# A Nanobody on an Acidic Helical Surface

## The target and its site

The target is a cytosolic protein from the bacterium *Psychroflexus*; the sequence shown may be one domain of it. The binder is a nanobody, a single antibody domain that usually meets its target through three loops, CDR1 to CDR3. Residues in both chains are numbered sequentially along the sequences shown, not by an antibody scheme.

Target sequence: MGLIDKIFGKKETEESQNPSLWKKLTSTDQINVIKDLSKDKKIIIFKHSTRCGISGMVWRQFQSKVKDREDVLYFYVDILAHRDVSDALMHEFQVIHQSPQLIILDNELVVSHASHSAINAIDF

Starting nanobody: EVQLVESGGGLVQTGDSLRLSCAASGSIVSISSMAWFRQAPGKQRELVARVTVSGKATYADFAKVRFTISRDTAKQTVYLQMSSLRPEDTAVYYCAVIDDVDLYWGQGTQVTVSS

All structures and effects here are computed, resting on how a structure prediction model rates each interface; nothing is measured.

The site lies mostly on helical residues of the target. Three acids, D29, D36 and D40, give it negative charge, while V33 and, from a strand, F75 offer hydrophobic surface. K23, in a loop, adds a positive charge at the edge.

In the starting model, the binder answers charge with charge. Its framework residue R45 forms a salt bridge with D29, and in CDR2 R50 pairs with D36 and K56 with D40. Also in CDR2, T58 hydrogen-bonds to D36, and the backbone of Y59 hydrogen-bonds to K39. CDR3 brings I98, V101 and L103 to the hydrophobic patch and D100 to K23. Framework residues L47 and W105 pack at the margins, on N32 and D36 and on D29 respectively. This design is the incumbent, the one a mutant must beat.

## R50 in CDR2 and D100 in CDR3

The paired substitutions R50→Y and D100→A seem to hurt: the mutant is predicted to bind less well than the incumbent. R50 and D100 had formed salt bridges with the target's D36 and K23. In the new model the nanobody sits elsewhere, with Y50 against D87 and H91, and A100 against R83 while its backbone hydrogen-bonds to H97. Both substitutions remove a charge, which may loosen the hold on the original site, but the pair cannot show which matters more. The starting design remains the incumbent.

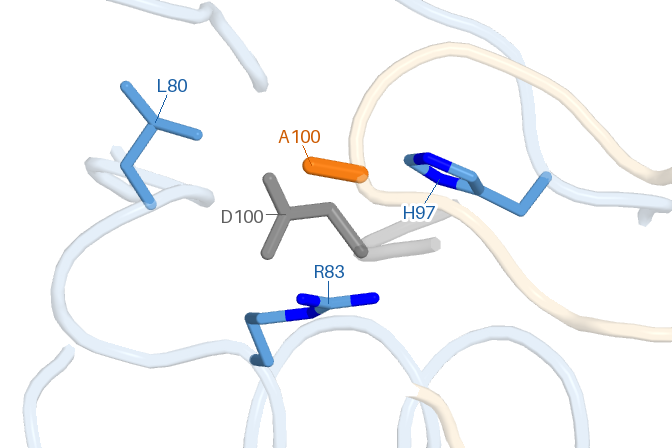
The D100→A substitution near target residues L80, R83 and H97, with the old side chain gray, the new one orange and the target blue; the old binder is laid onto the new pose. These views use one predicted model apiece and draw its polar contacts as dashes; the text follows the consensus of the predictions, so the two can differ.

Given D100→T, the mutant is expected to equal the incumbent in binding the target. Threonine is polar but uncharged, so the salt bridge with K23 goes, leaving only slight contact with V33 and L37. The backbone hydrogen bond from Y59 to K39 disappears too. Since the prediction hardly moves, neither contact seems indispensable in this setting. The substitution is not carried forward.

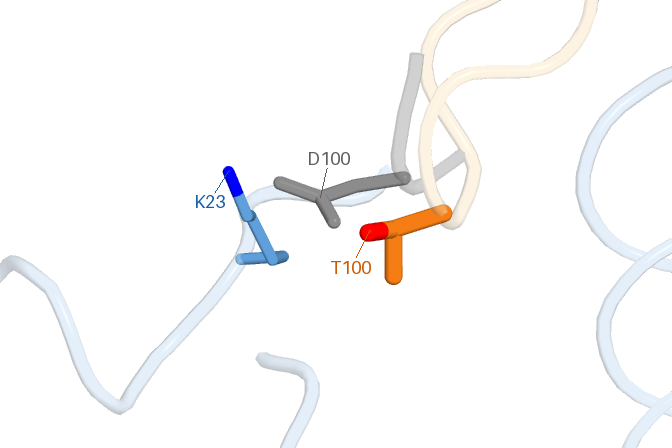
The D100→T substitution in CDR3, with target residue K23.

## Residue 58 and the hydrophobic side of CDR3

In the T58→I mutant, the modelled bond with the target is far weaker than in the incumbent. T58 sits in CDR2 and hydrogen-bonds to D36. Isoleucine is purely hydrophobic and cannot replace that bond beside an acid, which probably explains the result. The model no longer settles on a trustworthy placement, so no new contacts can be read, and T58 stays.

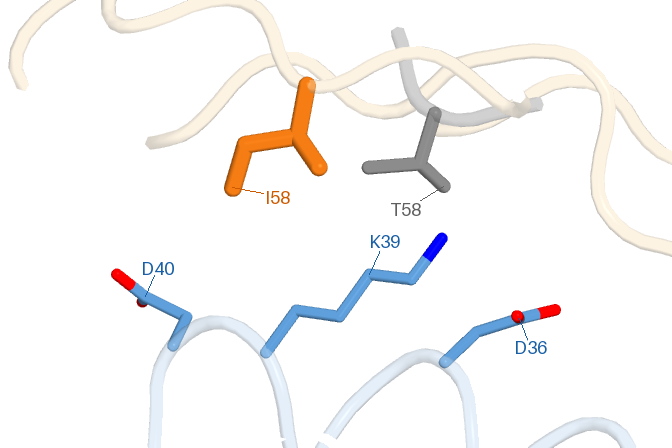
The T58→I substitution in CDR2, with target residues D36, K39 and D40.

Swapping in I98→V is predicted to leave the nanobody an equally good binder of the target. In CDR3, I98 packs on V33, and the valine does the same. The two side chains are both hydrophobic and differ little in size, a likely reason for the level result. The incumbent keeps its isoleucine.

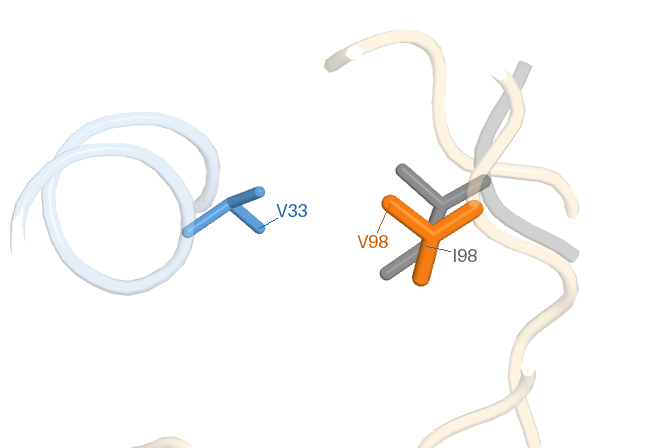
The I98→V substitution in CDR3, with target residue V33.

The L103→P mutant is predicted to bind far less strongly than the incumbent. L103, near the end of CDR3, packs on D29, Q30 and V33. Proline is smaller and stiffens the backbone, so it may both shrink the contact and disturb the loop. The predicted complex is too uncertain to show what P103 would touch. Leucine is retained.

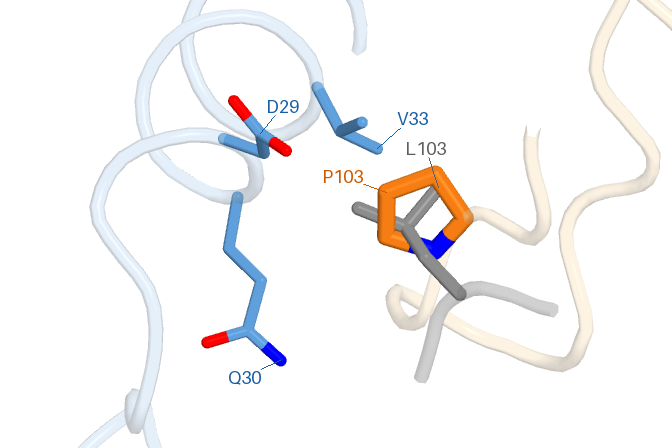
The L103→P substitution in CDR3, with target residues D29, Q30 and V33.

## Residues 58 and 59 of CDR2

Applied to the incumbent, T58→H is predicted to be severely detrimental to binding the target. Histidine can form hydrogen bonds, so losing that ability cannot be the whole story. Its ring is much bulkier than threonine's side chain, and size is the likelier obstacle beside D36. With no dependable pose, the old bond to D36 cannot be assumed to survive. T58 stays.

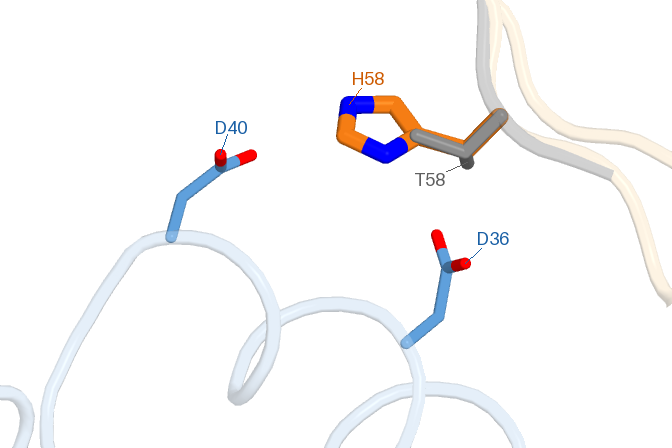
The T58→H substitution, laid onto the earlier design's pose, with target residues D36 and D40.

The Y59→P substitution seems to hurt badly, leaving a mutant predicted to be far behind the incumbent. Y59 reaches K39 through its backbone, not its side chain. Losing that bond is a poor explanation by itself, because D100→T lost it at no predicted cost. Proline's rigidity may instead upset the surrounding loop. The model offers no reliable arrangement to check this, and Y59 remains.

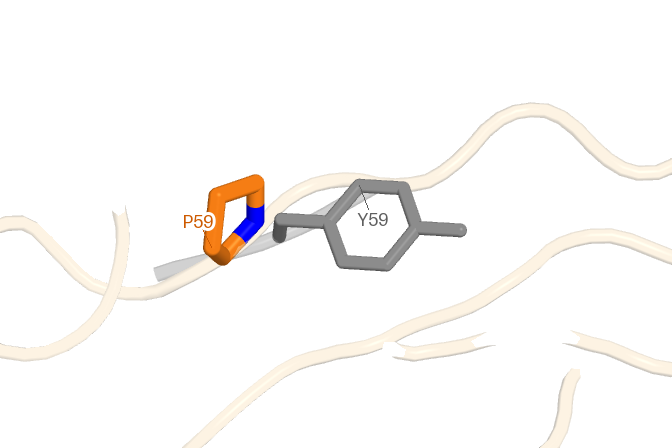
The Y59→P substitution in CDR2, where no target residue is close enough to be drawn.

Given T58→K, the mutant is expected to fall far short of the incumbent in binding the target. On charge alone lysine looks suitable, since D36 and D40 are both acidic. But it is long and flexible where threonine is compact, and its size may outweigh the attraction. The complex is not predicted with confidence, so no salt bridge can be claimed. Threonine is kept.

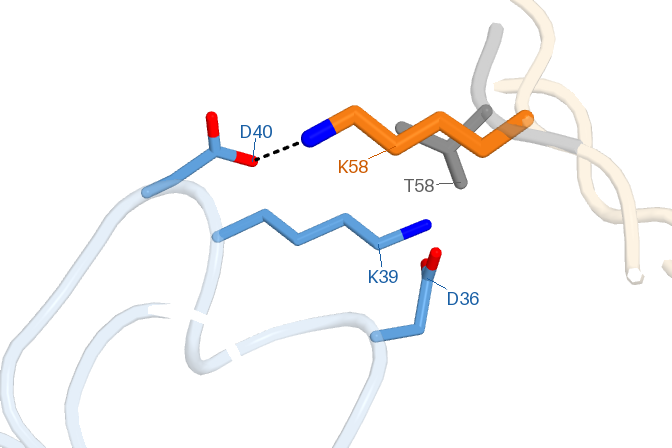
The T58→K substitution in CDR2, with target residues D36, K39 and D40.

In the mutant combining T58→K with Y59→Q, the modelled bond with the target is far weaker than in the incumbent. The threonine's hydrogen bond to D36 and the backbone bond from residue 59 to K39 both become uncertain, as does the pose itself. T58→K alone had a similarly large effect, so it could account for this result. What glutamine does at 59 stays hidden, and neither substitution is adopted.

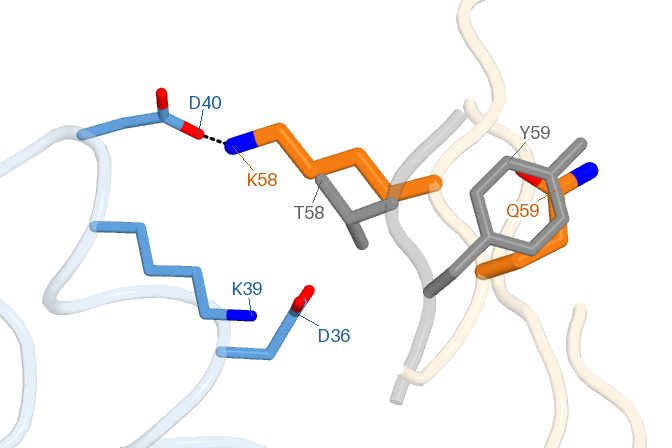
The T58→K and Y59→Q substitutions in CDR2, with target residues D36, K39 and D40.

## Residue 103 in CDR3

Swapping in L103→Y is predicted to leave the nanobody a much weaker binder of the target than the incumbent. Leucine packs on D29, Q30 and V33. Tyrosine is larger, and its aromatic ring carries a polar hydroxyl, so it is probably too big for the space leucine fills. The model cannot place the mutant convincingly, and the leucine stays.

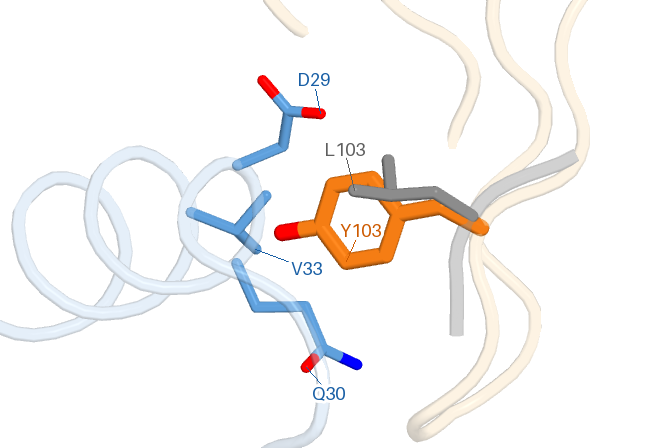
The L103→Y substitution, laid onto the earlier design's pose, with target residues D29, Q30 and V33.

The L103→I mutant is predicted to bind more strongly than the incumbent. Isoleucine packs on the same three residues, D29, Q30 and V33, so the list of contacts does not explain the gain. The two side chains have the same size and hydrophobic character but branch differently, and a slightly better fit is possible. L103→I is carried forward, and the mutant becomes the incumbent.

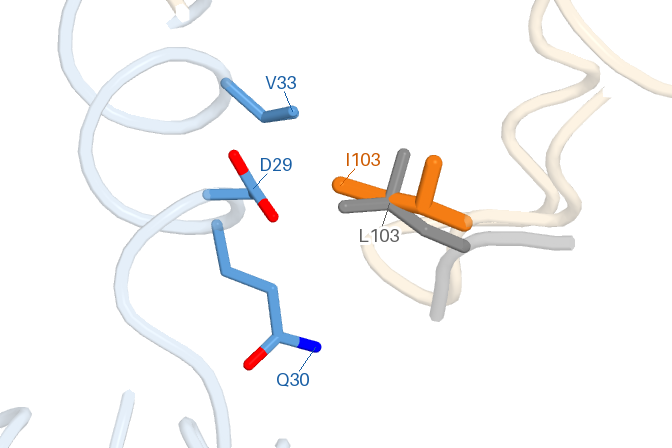
The L103→I substitution in CDR3, with target residues D29, Q30 and V33.

## The charged and polar contacts of CDR2

Applied to the new incumbent, R50→P is predicted to be severely detrimental to binding the target. R50 forms a salt bridge with D36. Proline has no charge to offer that acid, which is probably a large part of the loss, though its rigidity may add to it. No credible pose emerges, and the arginine is retained.

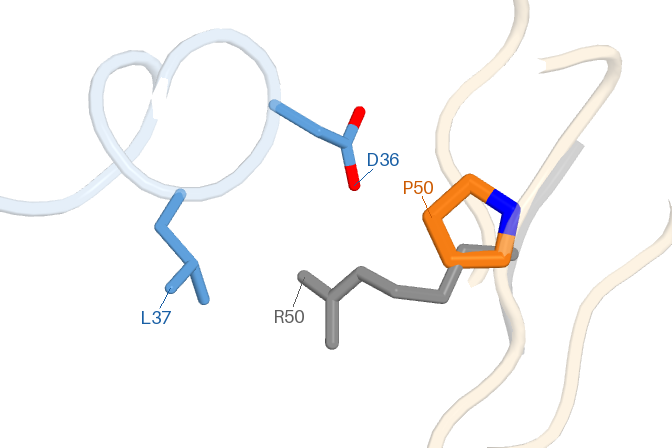
The R50→P substitution, laid onto the earlier design's pose, with target residues D36 and L37.

The T58→Y substitution seems to hurt badly, with predicted binding far below the incumbent's. Tyrosine, like threonine, has a hydroxyl group, so the chemistry for bonding to D36 is still present. What changes is bulk: a large aromatic ring now has to fit where a small side chain sat. That is the likely difficulty, though the uncertain model shows no contacts to confirm it. T58 is kept.

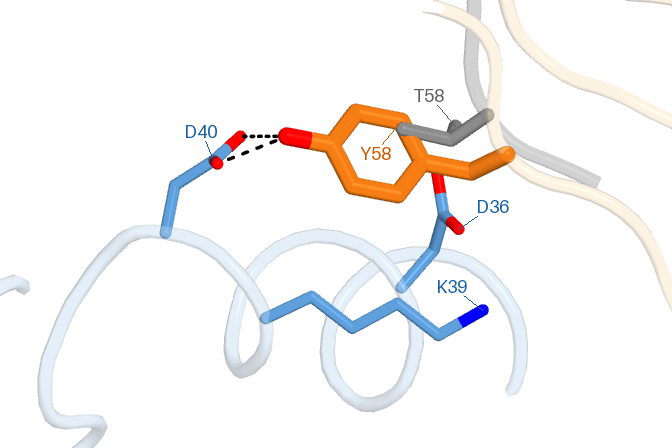
The T58→Y substitution in CDR2, with target residues D36, K39 and D40.

Given R50→S together with V101→F, the mutant is expected to fall far short of the incumbent in binding the target. Serine gives up the charge that pairs with D36. In CDR3, V101 packs on F75 while its backbone hydrogen-bonds to Q30; phenylalanine is a much larger replacement. Either change might do harm, but the pair cannot separate them, and the pose is unreliable. Both are dropped.

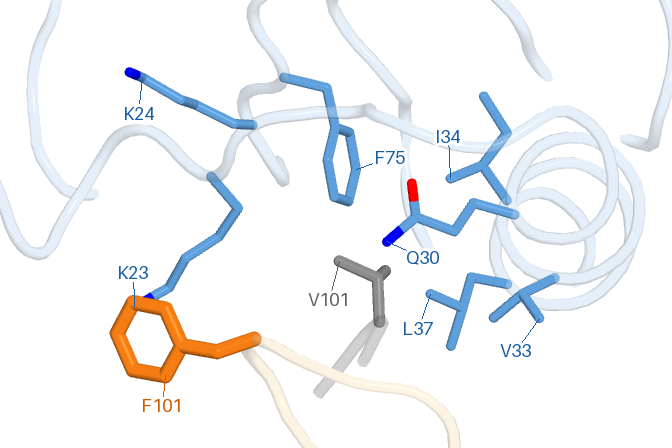
The V101→F substitution from the mutant that also carries R50→S, laid onto the earlier design's pose, with target residues K23, K24, Q30, V33, I34, L37 and F75.

In the mutant with R50→K and Y59→F, the modelled bond with the target is far weaker than in the incumbent. These look like gentle changes: lysine keeps the positive charge facing D36, and phenylalanine keeps an aromatic ring at a position that meets K39 through its backbone. The known contacts do not explain so large a drop, and the blame cannot be divided. R50 and Y59 stay.

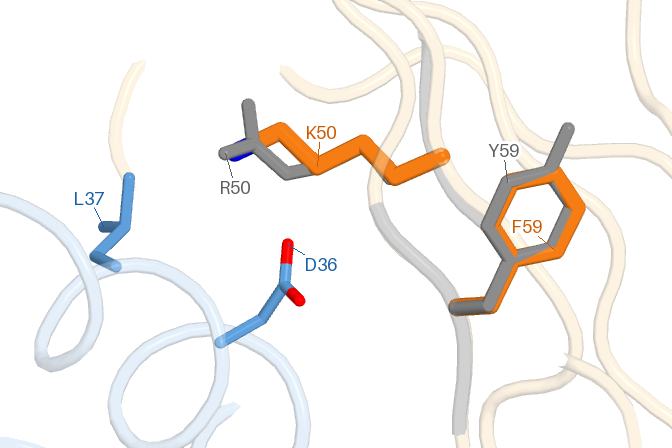
The R50→K and Y59→F substitutions, laid onto the earlier design's pose, with target residues D36 and L37.

## Where CDR3 and CDR2 close on the helical surface

Swapping in V101→I is predicted to leave the nanobody a stronger binder of the target than the incumbent. The backbone hydrogen bond to Q30 is kept. Valine packed only on F75, whereas isoleucine packs on Q30, V33, I34 and F75. The slightly larger hydrophobic side chain probably covers more of this greasy patch. V101→I joins L103→I in the new incumbent.

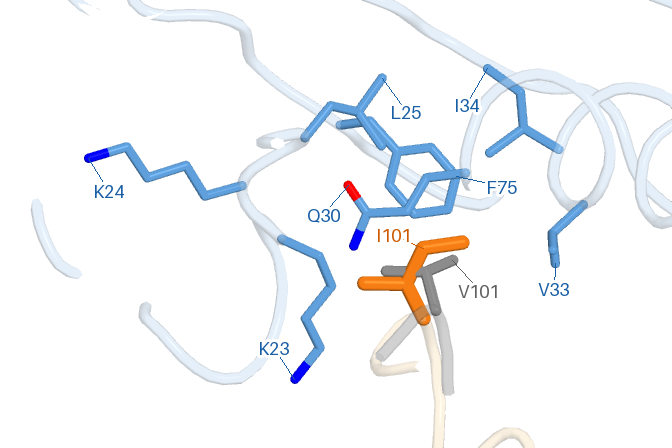
The V101→I substitution in CDR3, with target residues K23, K24, L25, Q30, V33, I34 and F75.

The mutant with T58→S and D99→H is predicted to be a stronger binder than the incumbent. Serine is smaller than threonine but keeps the hydroxyl group, and the hydrogen bond to D36 persists. Residue 99, in CDR3, has no steady contact with the target either as aspartate or as histidine. The contacts therefore do not explain the gain, nor can it be assigned to one change. Both are carried forward in the new incumbent.

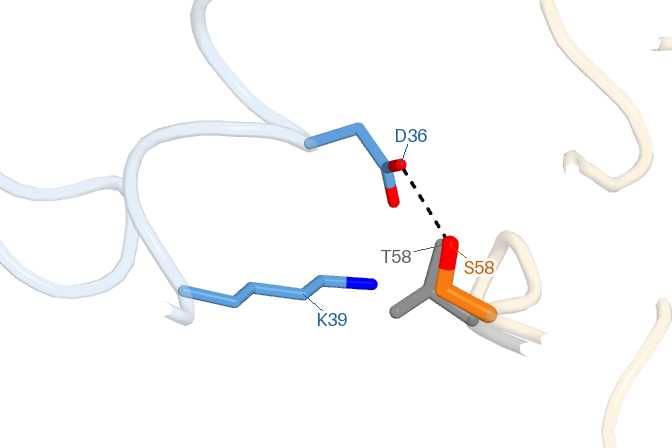
The T58→S substitution from the mutant that also carries D99→H, with target residues D36 and K39.

Applied to this incumbent, S58→A with I103→V is predicted to be severely detrimental to binding the target. Alanine lacks the hydroxyl that bonds to D36, while valine is a little smaller than the isoleucine that packs on D29 and Q30. The lost hydrogen bond is a plausible cause, but the two changes are not tested apart, and the model gives no firm pose. Serine and isoleucine remain.

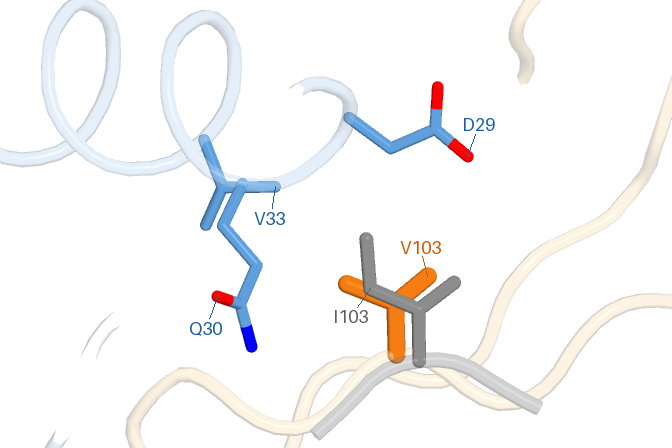
The I103→V substitution from the mutant that also carries S58→A, with target residues D29, Q30 and V33.

The I101→S substitution seems to hurt badly, dropping predicted binding far below the incumbent's. Isoleucine packs on Q30, V33, I34 and F75. Serine is small and polar, so it probably leaves that hydrophobic surface poorly covered. Whether the backbone bond to Q30 would persist is unclear without a confident model. I101 is kept.

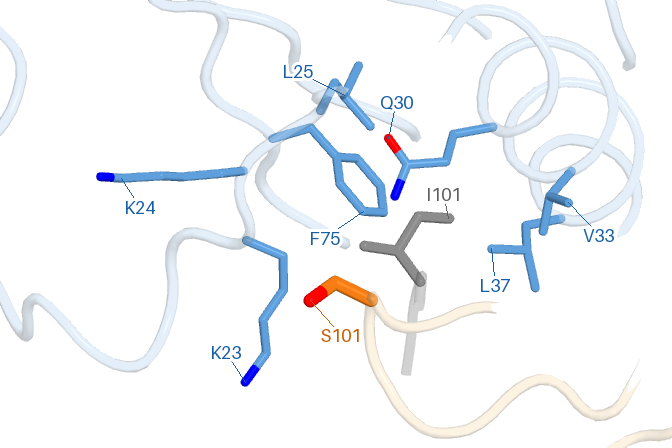
The I101→S substitution, laid onto the earlier design's pose, with target residues K23, K24, L25, Q30, V33, L37 and F75.

## The assembled interface

The overall best design is the starting nanobody with T58→S, D99→H, V101→I and L103→I. It is predicted to bind far better than the start, and its modelled interface is confident.

Best design: EVQLVESGGGLVQTGDSLRLSCAASGSIVSISSMAWFRQAPGKQRELVARVTVSGKASYADFAKVRFTISRDTAKQTVYLQMSSLRPEDTAVYYCAVIHDIDIYWGQGTQVTVSS

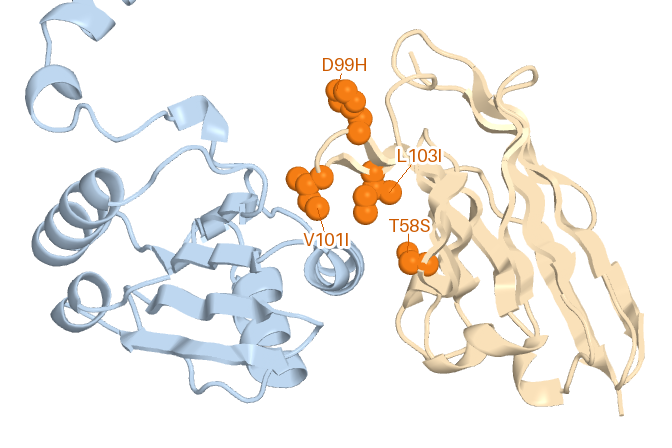
The whole complex, with the target pale blue, the binder pale orange and the side chains that differ from the start shown as orange spheres.

## What this target wants from a binder

The predictions favor a binder that meets the acids with well-placed polar and positive groups and covers the hydrophobic patch with compact aliphatic side chains.

In CDR2, position 50 calls for arginine opposite D36. Proline alone is predicted to be very costly; tyrosine, serine and lysine also rank lower, but only in paired mutants. Position 58 wants a small side chain with a hydroxyl, serine or threonine, to bond with D36. Isoleucine, histidine, lysine and tyrosine each fare far worse alone, so neither positive charge nor a hydroxyl on a bulky ring is enough. Alanine also does badly, though alongside another change. At 59, proline is best avoided, while glutamine and phenylalanine remain unresolved because they were tried only in pairs.

In CDR3, position 101 favors isoleucine over valine, and serine is a poor choice; phenylalanine is doubtful, having appeared only in a pair. Position 103 favors isoleucine over leucine, with proline and tyrosine to be avoided and valine unresolved. Position 98 accepts isoleucine or valine against V33. At 100, aspartate can pair with K23, yet threonine ranked level in the starting design, so that charge looks optional.

R45, L47, K56 and W105 also touch the target, but they were never varied, so their importance is inferred from contacts alone. One blemish remains: the binder's D61 lies near the target's E108, and two negative charges should repel. Changing D61 is a reasonable idea, still untested even in prediction.